Designing an antibody against ubiquitin-related modifier 1

How can an antibody grip a surface where flexible lysines, polar side chains and exposed backbone surround a small hydrophobic patch? It must cover that patch while giving the polar groups partners to replace the water they lose. This is the problem at our site on the ubiquitin-related modifier 1 homolog of Caenorhabditis elegans. All structures here, and the binding outcomes judged from them, are computed rather than measured.

Target sequence: MSTIPVTIDFSGGAEFLVKAKAQKVQIPADSTLRDVLKFVRDNLVTDVHRINMLLNDDASEVAHGVITLINDTDTGLLLEYDTVIEAGDTITFVSTLHGG

Starting antibody Fv: VH: EVQLVESGGGLVQPGGSLRLSCAASGFTFSDSPMNWVRQAPGKGLEWVGEIREKENDYTTHYAESVKGRFTISRDDSKNSLYLQMNSLKTEDTAVYYCARFDFDYDYSEDESDRLSPWGQGTTVTVSS VL: DIVMTQTPLSLSVTPGQPASISCKSSQSLGKYPPYTGLNWVLQKPGQSPQRLIYEASKRDSGVPDRFSGSGSGTDFTLKISRVEAEDVGVYYCMQTFANTTFGQGTKLEIK

Backbone model:
């Protein structure tokens, strides 16, 4: 199966659930954003006890208060979870519930 | 040739301070997370901490046994990694290694990104 | 912290015979290679540690093919198909999936 390079970024407190706030990874070609959520659950989340701060139980959607961006565009302006990811994309998970 | 060289070890009394250095060459130091690992006499390897690269904001993480007493820093312009050790205890006696672990999940073919060098170690002895 | 448990802690092997070392983690270390953060490290007598295996099963450059790593999730194995005198030392499993932790080490000796 072919793969494509992407960057996955975490901010707003989401970065504390993963090894690094910015990670360069390879995902299967033709992955959707929903496929990226499952990839993040399975391979990037290190704090398995607090995963529901980022993703719902089956990783089909982000948790309440989390926004997803693709190349700095809110995915609500795209096809949401059905958006197809392309090589070189940056996917950002931003937790928005609290600052400081 | 990829190389890491530690220096700064020595004898110090409990409660004292010591600063270790690690000089790096042969790879792109500024892109690499860096680690300190120690080994007490006759014991196994113990991770001390890490410092992330610039892309990850130089964030540091520490083993619980050293948190609050040790500080990791780096100077990318000098290809150098440092460990400041304060409030030293006898249980900090060890050989200290600097090391690079491969964290890059990108399948790029840059061979230097896949190397995992360890230095020769520098000995710290904390004794009254 | 992710706890890494190695067995056995000591191993005495007749030259030419196989050896096997087990490592179990308290948490999954990533589901797929290359995201599996499990490494094997050898420290020969009087030397610095050196990595042998990364991503659970990939050999570093220059590591003989008699060394092989396998496993996934929480259970990992290092095998040496035919032990040689130069293989003596202490073998550690090391996870880099989260904050790095090591197994206790397995001392390999020749009978």
């Amino acid at each position: 199966m072919s793969t494509i390079p992407v960057t996955i970024d975490f901010s707003g407190g989401a970065e504390f659930l993963v090894k690094a706030k910015a990670q360069k990874v390879q995902i299967p070609a033709d992955s959707t954003l929903r496929d990226v959520l499952k990839f993040v659950r399975d391979n990037l989340v290190t704090d398995v006890h607090r995963i529901n701060m980022l993703l719902n139980d089956d990783a089909s959607e982000v948790a309440h208060g989390v926004i997803t961006l693709i190349n700095d565009t809110d995915t609500g302006l795209l096809l949401e979870y059905d958006t197809v990811i392309e090589a070189g994309d940056t996917i950002t998970f931003v937790s928005t519930l609290h600052g400081g | 040739e990829v190389q890491l060289v530690e220096s700064g070890g020595g004898l110090v009394q409990p409660g004292g301070s010591l600063r270790l250095s690690c000089a790096a060459s042969g790879f792109t130091f500024s892109d690499s997370p860096m680690n300190w690992v120690r080994q007490a006499p006759g014991k196994g390897l113990e991770w001390v901490g890490e410092i992330r690269e610039k892309e990850n904001d130089y964030t540091t993480h520490y083993a619980e046994s050293v948190k609050g007493r040790f500080t990791i820093s780096r100077d990318d312009s000098k290809n150098s990694l440092y460990l400041q050790m304060n409030s030293l205890k006898t249980e900090d006696t060890a050989v200290y290694y600097c090391a690079r672990f491969d964290f890059d999940y990108d399948y790029s073919e840059d061979e230097s990104d896949r190397l995992s060098p360890w230095g020769q170690g520098t000995t710290v002895t904390v004794s009254s | 912290d992710i706890v890494m448990t190695q067995t056995p802690l000591s191993l005495s092997v007749t030259p030419g015979q196989p050896a096997s070392i087990s490592c179990k983690s308290s948490q999954s270390l990533g589901k797929y290679p290359p995201y599996t953060g499990l490494n094997w490290v050898l420290q020969k007598p009087g030397q610095s540690p050196q990595r042998l295996i990364y991503e659970a099963s990939k050999r570093d450059s220059g590591v003989p093919d008699r060394f092989s790593g396998s496993g996934s999730g929480t259970d990992f194995t290092l095998k040496i198909s035919r032990v040689e005198a130069e293989d003596v030392g202490v073998y550690y499993c090391m996870q880099t999936f989260a904050n790095t932790t090591f197994g206790q080490g397995t001392k390999l000796e020749i009978k």

Numbering runs sequentially along each chain, not by an antibody convention. In the starting model, heavy-chain E55 and D57 form salt bridges with target K24 and K21, respectively. The light chain lies against the target's helix residues F39, D42 and N43 and the neighboring strand and loops. Each candidate is made from the current lead, initially this Fv, and compared with it.

1. Is predicted binding better after light-chain Y35I, or not? This CDR-L1 tyrosine rests against target V25, F39 and N43 and hydrogen-bonds to the backbone of target Q26. Prediction: Probably worse, so the lead stands. Isoleucine makes no lasting contact, and light-chain K31 loses its backbone hydrogen bonds to target D42 and N43. The shorter side chain seems to lack the necessary reach, and it has no hydroxyl.

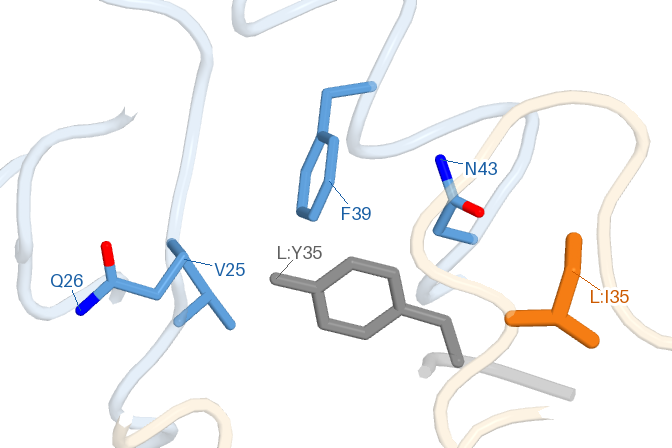
Light-chain Y35I beside target V25, Q26, F39 and N43, with the old side chain gray, the new one orange and target residues blue. The close-ups each come from a single predicted structure, whose polar contacts are dashed; the text goes by what most predictions agree on, which may be fewer bonds.

2. Heavy-chain Y105G+D106Y with light-chain Y32D+Y35N: keep or toss? In CDR-H3, Y105 touches target V25 and D106 pairs backbones with target K24. Light-chain Y32 hydrogen-bonds through its backbone to target N43, while Y35 covers the hydrophobic patch. Prediction: Keep; binding improves, and this becomes the current lead. Heavy-chain G105 loses contact and Y106 leans on target K24. Light-chain D32 adds packing and a side-chain hydrogen bond to target N43, despite the nearby negative charge of target D42, while light-chain N35 retains only target F39 and N43. The fuller hold on N43 may help, but no substitution is isolated.

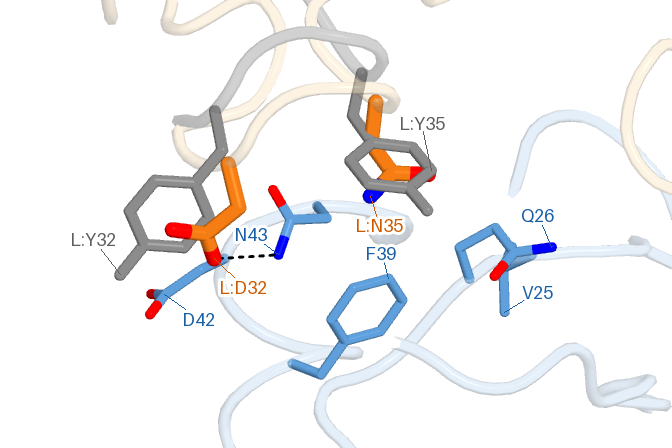
Light-chain Y32D+Y35N with target V25, Q26, F39, D42 and N43.

3. Does light-chain D32N+N35Y make a better or a worse binder? The aspartate hydrogen-bonds to target N43, and the asparagine touches target F39 and N43. Prediction: A better binder, and the new lead. Light-chain N32 keeps the bonds without placing a negative charge near target D42, and the restored tyrosine regains target V25 and the Q26 backbone. Its longer reach is a plausible cause, though the pair cannot be separated here.

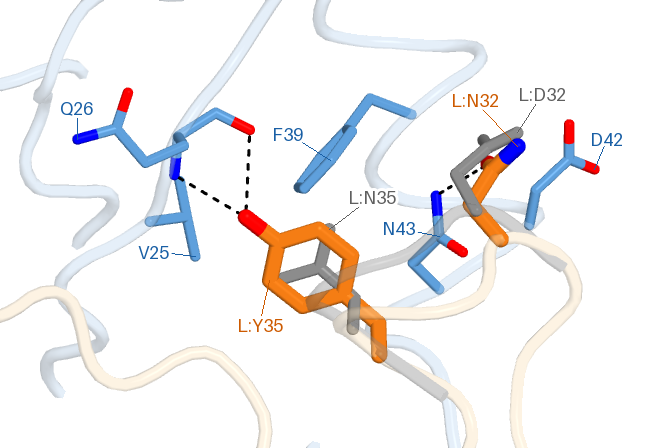
Light-chain D32N+N35Y with target V25, Q26, F39, D42 and N43.

4. If only improvements earn a place, does heavy-chain F103N qualify? This CDR-H3 phenylalanine just grazes target K19. Prediction: It doesn't; binding is about flat, and the lead stays. Asparagine finds no steady partner. Heavy-chain Y106 picks up target Q26, while light-chain K31 loses its salt bridge to target D42. The ring appears to contribute little in this setting.

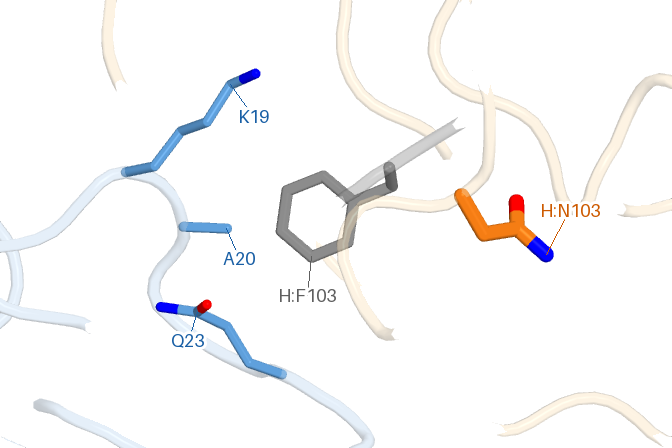
Heavy-chain F103N near target K19, A20 and Q23.

5. Does heavy-chain D104P with light-chain N32D+Y35N+A98G impair predicted binding, or not? Heavy-chain D104 brushes target Q23. Light-chain N32 bonds to target N43, Y35 spans the patch, and A98 in CDR-L3 touches target T46. Prediction: Yes, severely, so the lead is unchanged. Light-chain N35 misses target V25 and Q26, D32 keeps its hydrogen bonds but loses packing, and G98 trades target T46 for a backbone bond to target K19. The proline remains marginal. Several packing losses may be adding up.

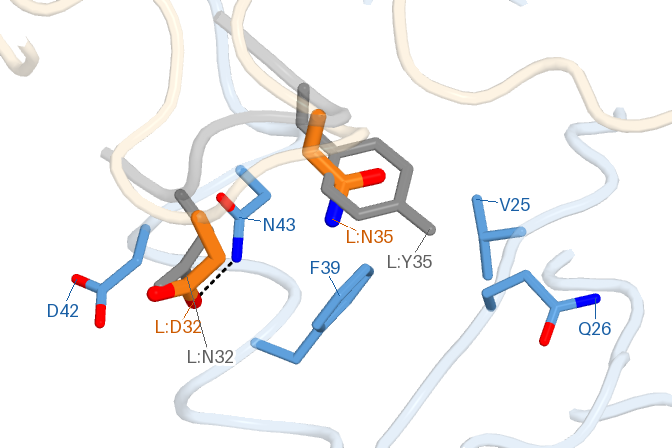
Light-chain N32D+Y35N with target V25, Q26, F39, D42 and N43.

6. Is heavy-chain R52M with light-chain G30Q+N32K+Y35T an upgrade? R52 in CDR-H2 sits near the like charge of target K19. Light-chain G30 skims target D42 and N43, N32 bonds to target N43, and Y35 covers the patch. Prediction: No, a large downgrade, and it is dropped. Methionine and glutamine scarcely reach the target, and threonine has no stable contact. Light-chain K32 gains a salt bridge to target D42 but gives up target N43 and approaches positively charged target R41. The new charge pair seems a poor exchange for the lost packing and hydrogen bonds.

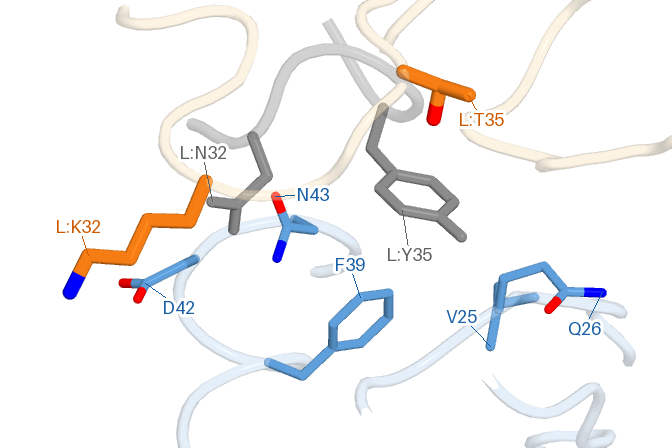
Light-chain N32K+Y35T with target V25, Q26, F39, D42 and N43.

7. Is predicted binding better after heavy-chain Y107H, or not? This CDR-H3 tyrosine lies against target Q26. Prediction: Not better; roughly unchanged, so the lead stands. Histidine loses the contact, but heavy-chain Y106 takes it over, which may compensate. Heavy-chain D102 also gains a salt bridge to target K19 as light-chain K31 loses its own to target D42.

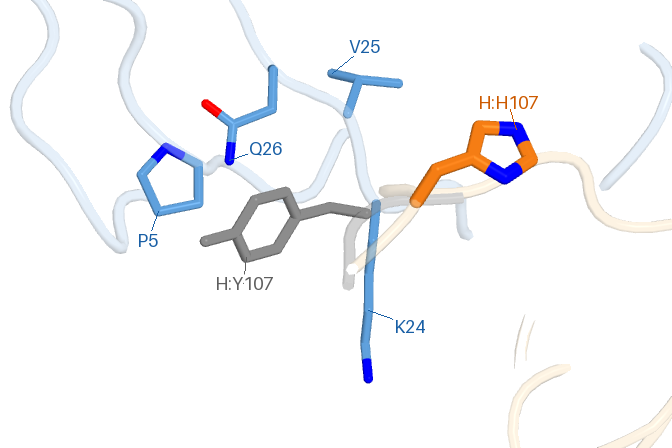
Heavy-chain Y107H near target P5, K24, V25 and Q26.

8. Heavy-chain Y107P with light-chain Y35I+A98K: keep or toss? The old residues touch target Q26, the hydrophobic patch and target T46, respectively. Prediction: Toss; binding worsens. Lysine still meets T46, but proline loses contact and isoleucine only grazes target N43. Light-chain Q27 and K31 also lose hydrogen bonds to the target backbone. Removing both tyrosines is a likely cost.

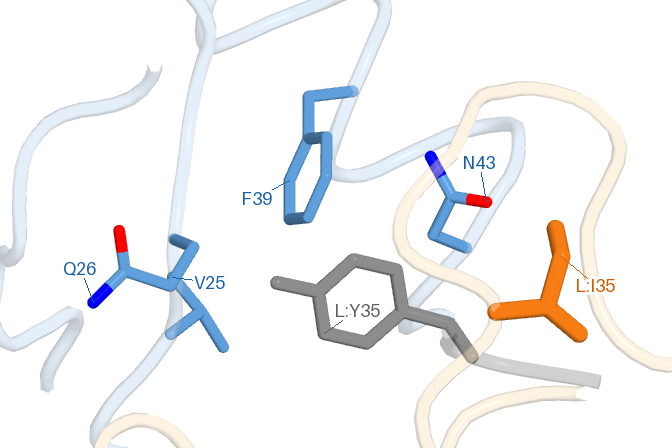
Light-chain Y35I with target V25, Q26, F39 and N43.

9. Does heavy-chain Y106D with light-chain N32Y give a better or a worse binder? Both restore starting residues, replacing a tyrosine that touches target K24 and an asparagine that packs against and bonds to target N43. Prediction: A worse binder, so the lead stays. Aspartate still touches K24, but light-chain Y32 holds N43 only through its backbone. This suggests value in a small polar side chain there, although the heavy-chain substitution may share responsibility.

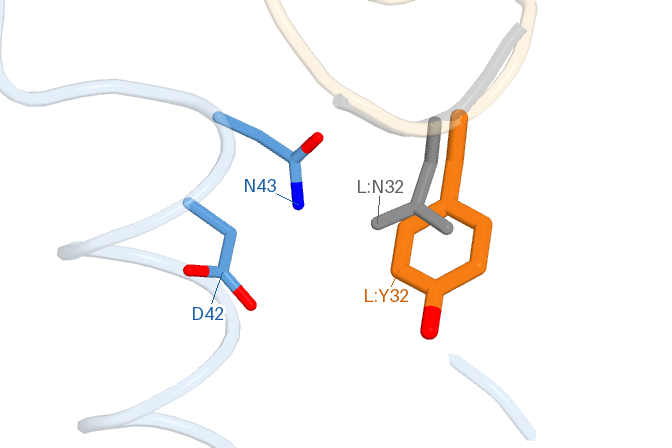
Light-chain N32Y beside target D42 and N43.

10. With room only for improvements, does heavy-chain P33Y+R52Q+D104P qualify? P33 in CDR-H1 has no steady contact, R52 lies near target K19, and D104 brushes target Q23. Prediction: It qualifies; binding goes up, and all three enter the lead. Heavy-chain Y33 now packs against target K19, Q52 hydrogen-bonds to that lysine's backbone, and heavy-chain E50 forms a salt bridge with it. The new proline makes no lasting contact. Replacing a repelling charge with complementary surroundings for the lysine probably helps, but the credit belongs to the set.

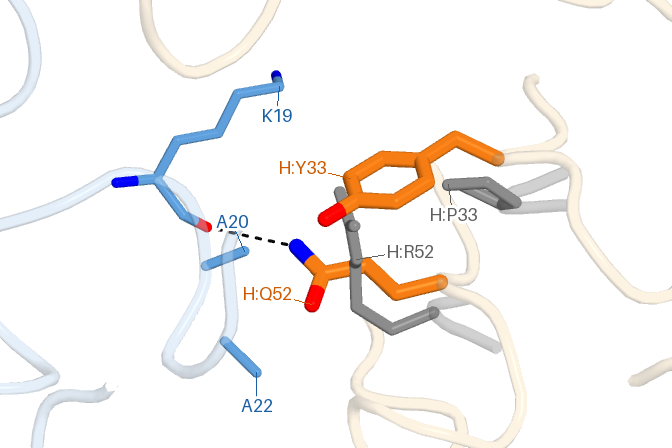
Heavy-chain P33Y+R52Q near target K19, A20 and A22.

11. Does light-chain Y35N alone impair predicted binding, or not? The tyrosine still contacts target V25, F39, N43 and the Q26 backbone. Prediction: Probably yes, so the lead keeps tyrosine. Asparagine reaches only F39 and N43, and heavy-chain E55 loses its salt bridge to target K24. Reduced reach is the likely cost, suggesting that candidate 2 advances despite this substitution.

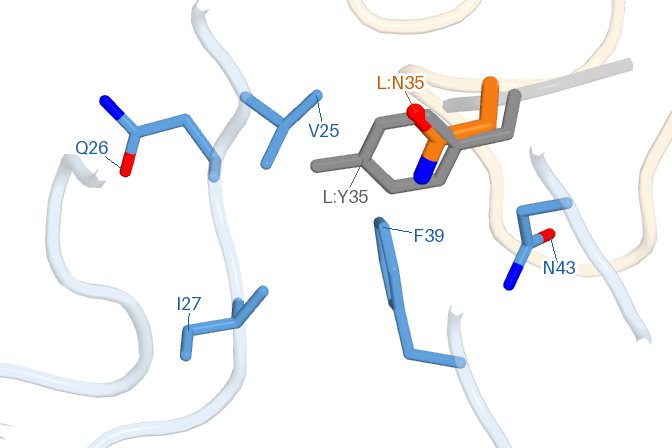
Light-chain Y35N with target V25, Q26, I27, F39 and N43.

12. Is heavy-chain F101I with light-chain N32F+G37F+T100I an upgrade over the current lead? Of the old residues, only light-chain N32 has a steady partner, target N43. Prediction: No, a downgrade, and it is set aside. Light-chain F32 packs against target P28, F39 and N43 but lacks the side-chain hydrogen bond. The other new residues make little or no contact, and heavy-chain E50 and F103 lose target K19. Lost polar contacts may outweigh the added packing, or the other substitutions may disturb the loops.

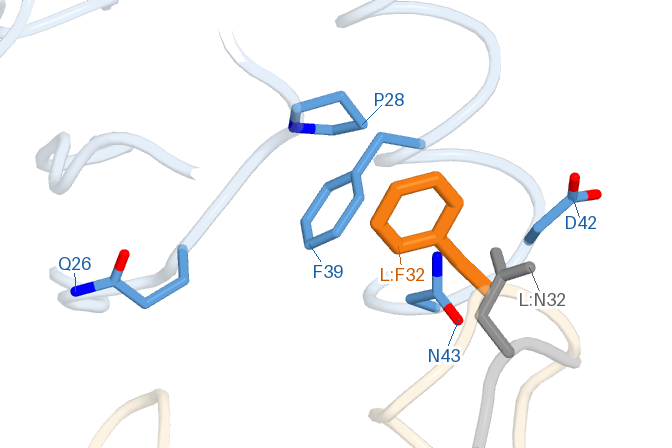
Light-chain N32F with target Q26, P28, F39, D42 and N43.

13. Is predicted binding better after light-chain N32D, or not? The asparagine packs against target N43 and hydrogen-bonds to it through both backbone and side chain. Prediction: Better, yes, and this becomes the lead. Aspartate makes the same contacts, while heavy-chain N56 loses its packing against target A22. The substitution is isolated here, but the contacts do not explain the gain.

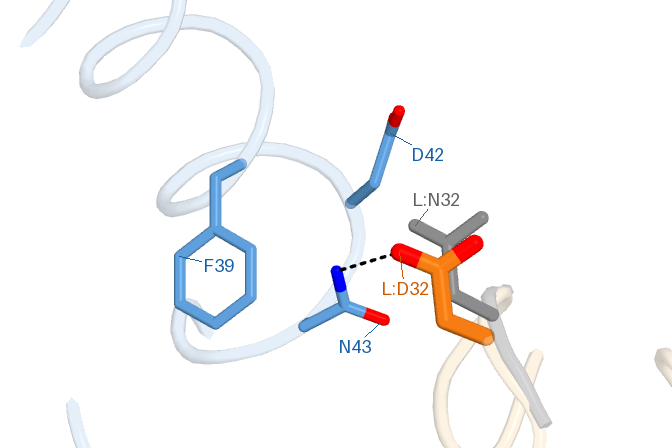
Light-chain N32D beside target F39, D42 and N43.

14. Heavy-chain D57W with light-chain Y35Q+F97N+A98Y: keep or toss? Heavy-chain D57 forms a salt bridge with target K21. Light-chain Y35 covers the patch, F97 touches target N43, V45 and T46, and light-chain A98 meets target K19 and T46. Prediction: Toss; binding worsens greatly. The antibody cannot be placed reliably, so its new contacts are unknown. Replacing charged and aromatic anchors together plausibly undermines the whole interface.

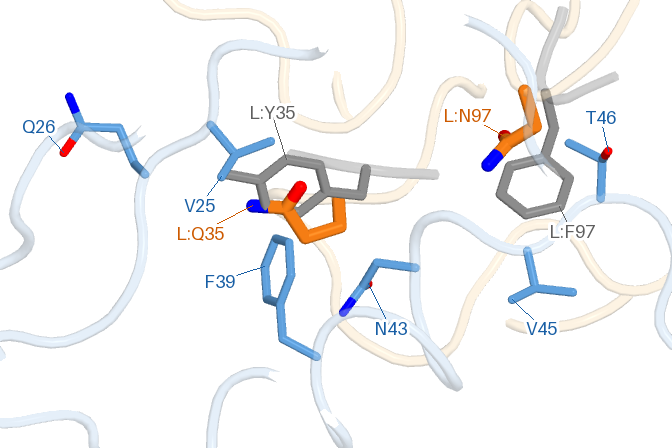
Light-chain Y35Q+F97N with target V25, Q26, F39, N43, V45 and T46.

15. Does heavy-chain Y107F with light-chain D32F+A98S+T100P make a better or a worse binder? Heavy-chain Y107 touches target Q26. Light-chain D32 bonds to target N43, A98 meets target K19 and T46, and light-chain T100 has no steady partner. Prediction: A worse binder, so the lead stands. Heavy-chain F107 adds target K24, serine preserves alanine's contacts, and proline grazes target K19. Light-chain F32 reaches target P28 and F39 but forfeits the side-chain bond to N43, a possible cost shared with candidate 12.

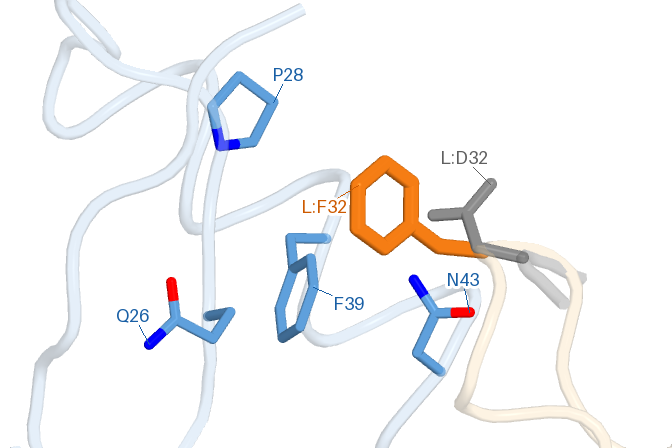
Light-chain D32F with target Q26, P28, F39 and N43.

The best design overall is candidate 13, which differs from the start by heavy-chain P33Y+R52Q+D104P+Y105G+D106Y and light-chain Y32D. It is predicted to bind far better than the starting Fv, with a confidently modelled interface.

Final sequence: VH: EVQLVESGGGLVQPGGSLRLSCAASGFTFSDSYMNWVRQAPGKGLEWVGEIQEKENDYTTHYAESVKGRFTISRDDSKNSLYLQMNSLKTEDTAVYYCARFDFPGYYSEDESDRLSPWGQGTTVTVSS VL: DIVMTQTPLSLSVTPGQPASISCKSSQSLGKDPPYTGLNWVLQKPGQSPQRLIYEASKRDSGVPDRFSGSGSGTDFTLKISRVEAEDVGVYYCMQTFANTTFGQGTKLEIK

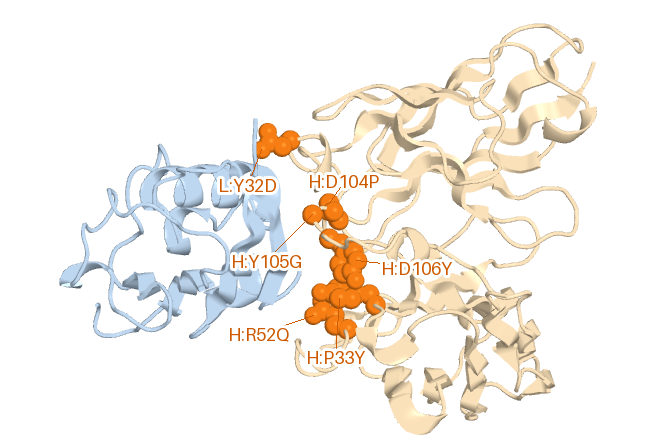
The final complex, with the target pale blue, the binder pale orange and side chains that differ from the start as orange spheres.

What does this target want? On the light chain, the predictions favor tyrosine at 35, spanning target V25, F39 and N43 and bonding to the Q26 backbone. At light-chain 32 they favor a small hydrogen-bonding partner for target N43, with aspartate ahead of asparagine in the direct comparison. Light-chain K31 holds target D42, and light-chain Q27, F97 and A98 gather around target T46, though none is tested alone.

On the heavy chain, the favored arrangement surrounds target K19 with aromatic Y33, neutral polar Q52 and acidic E50, while acidic E55 and D57 pair with target K24 and K21. Heavy-chain 103 and 107 each tolerate the single substitution tried. The predictions argue against shortening light-chain Y35 and, on the evidence of combined substitutions, against aromatic or positive side chains at light-chain 32 or replacing several anchors at once.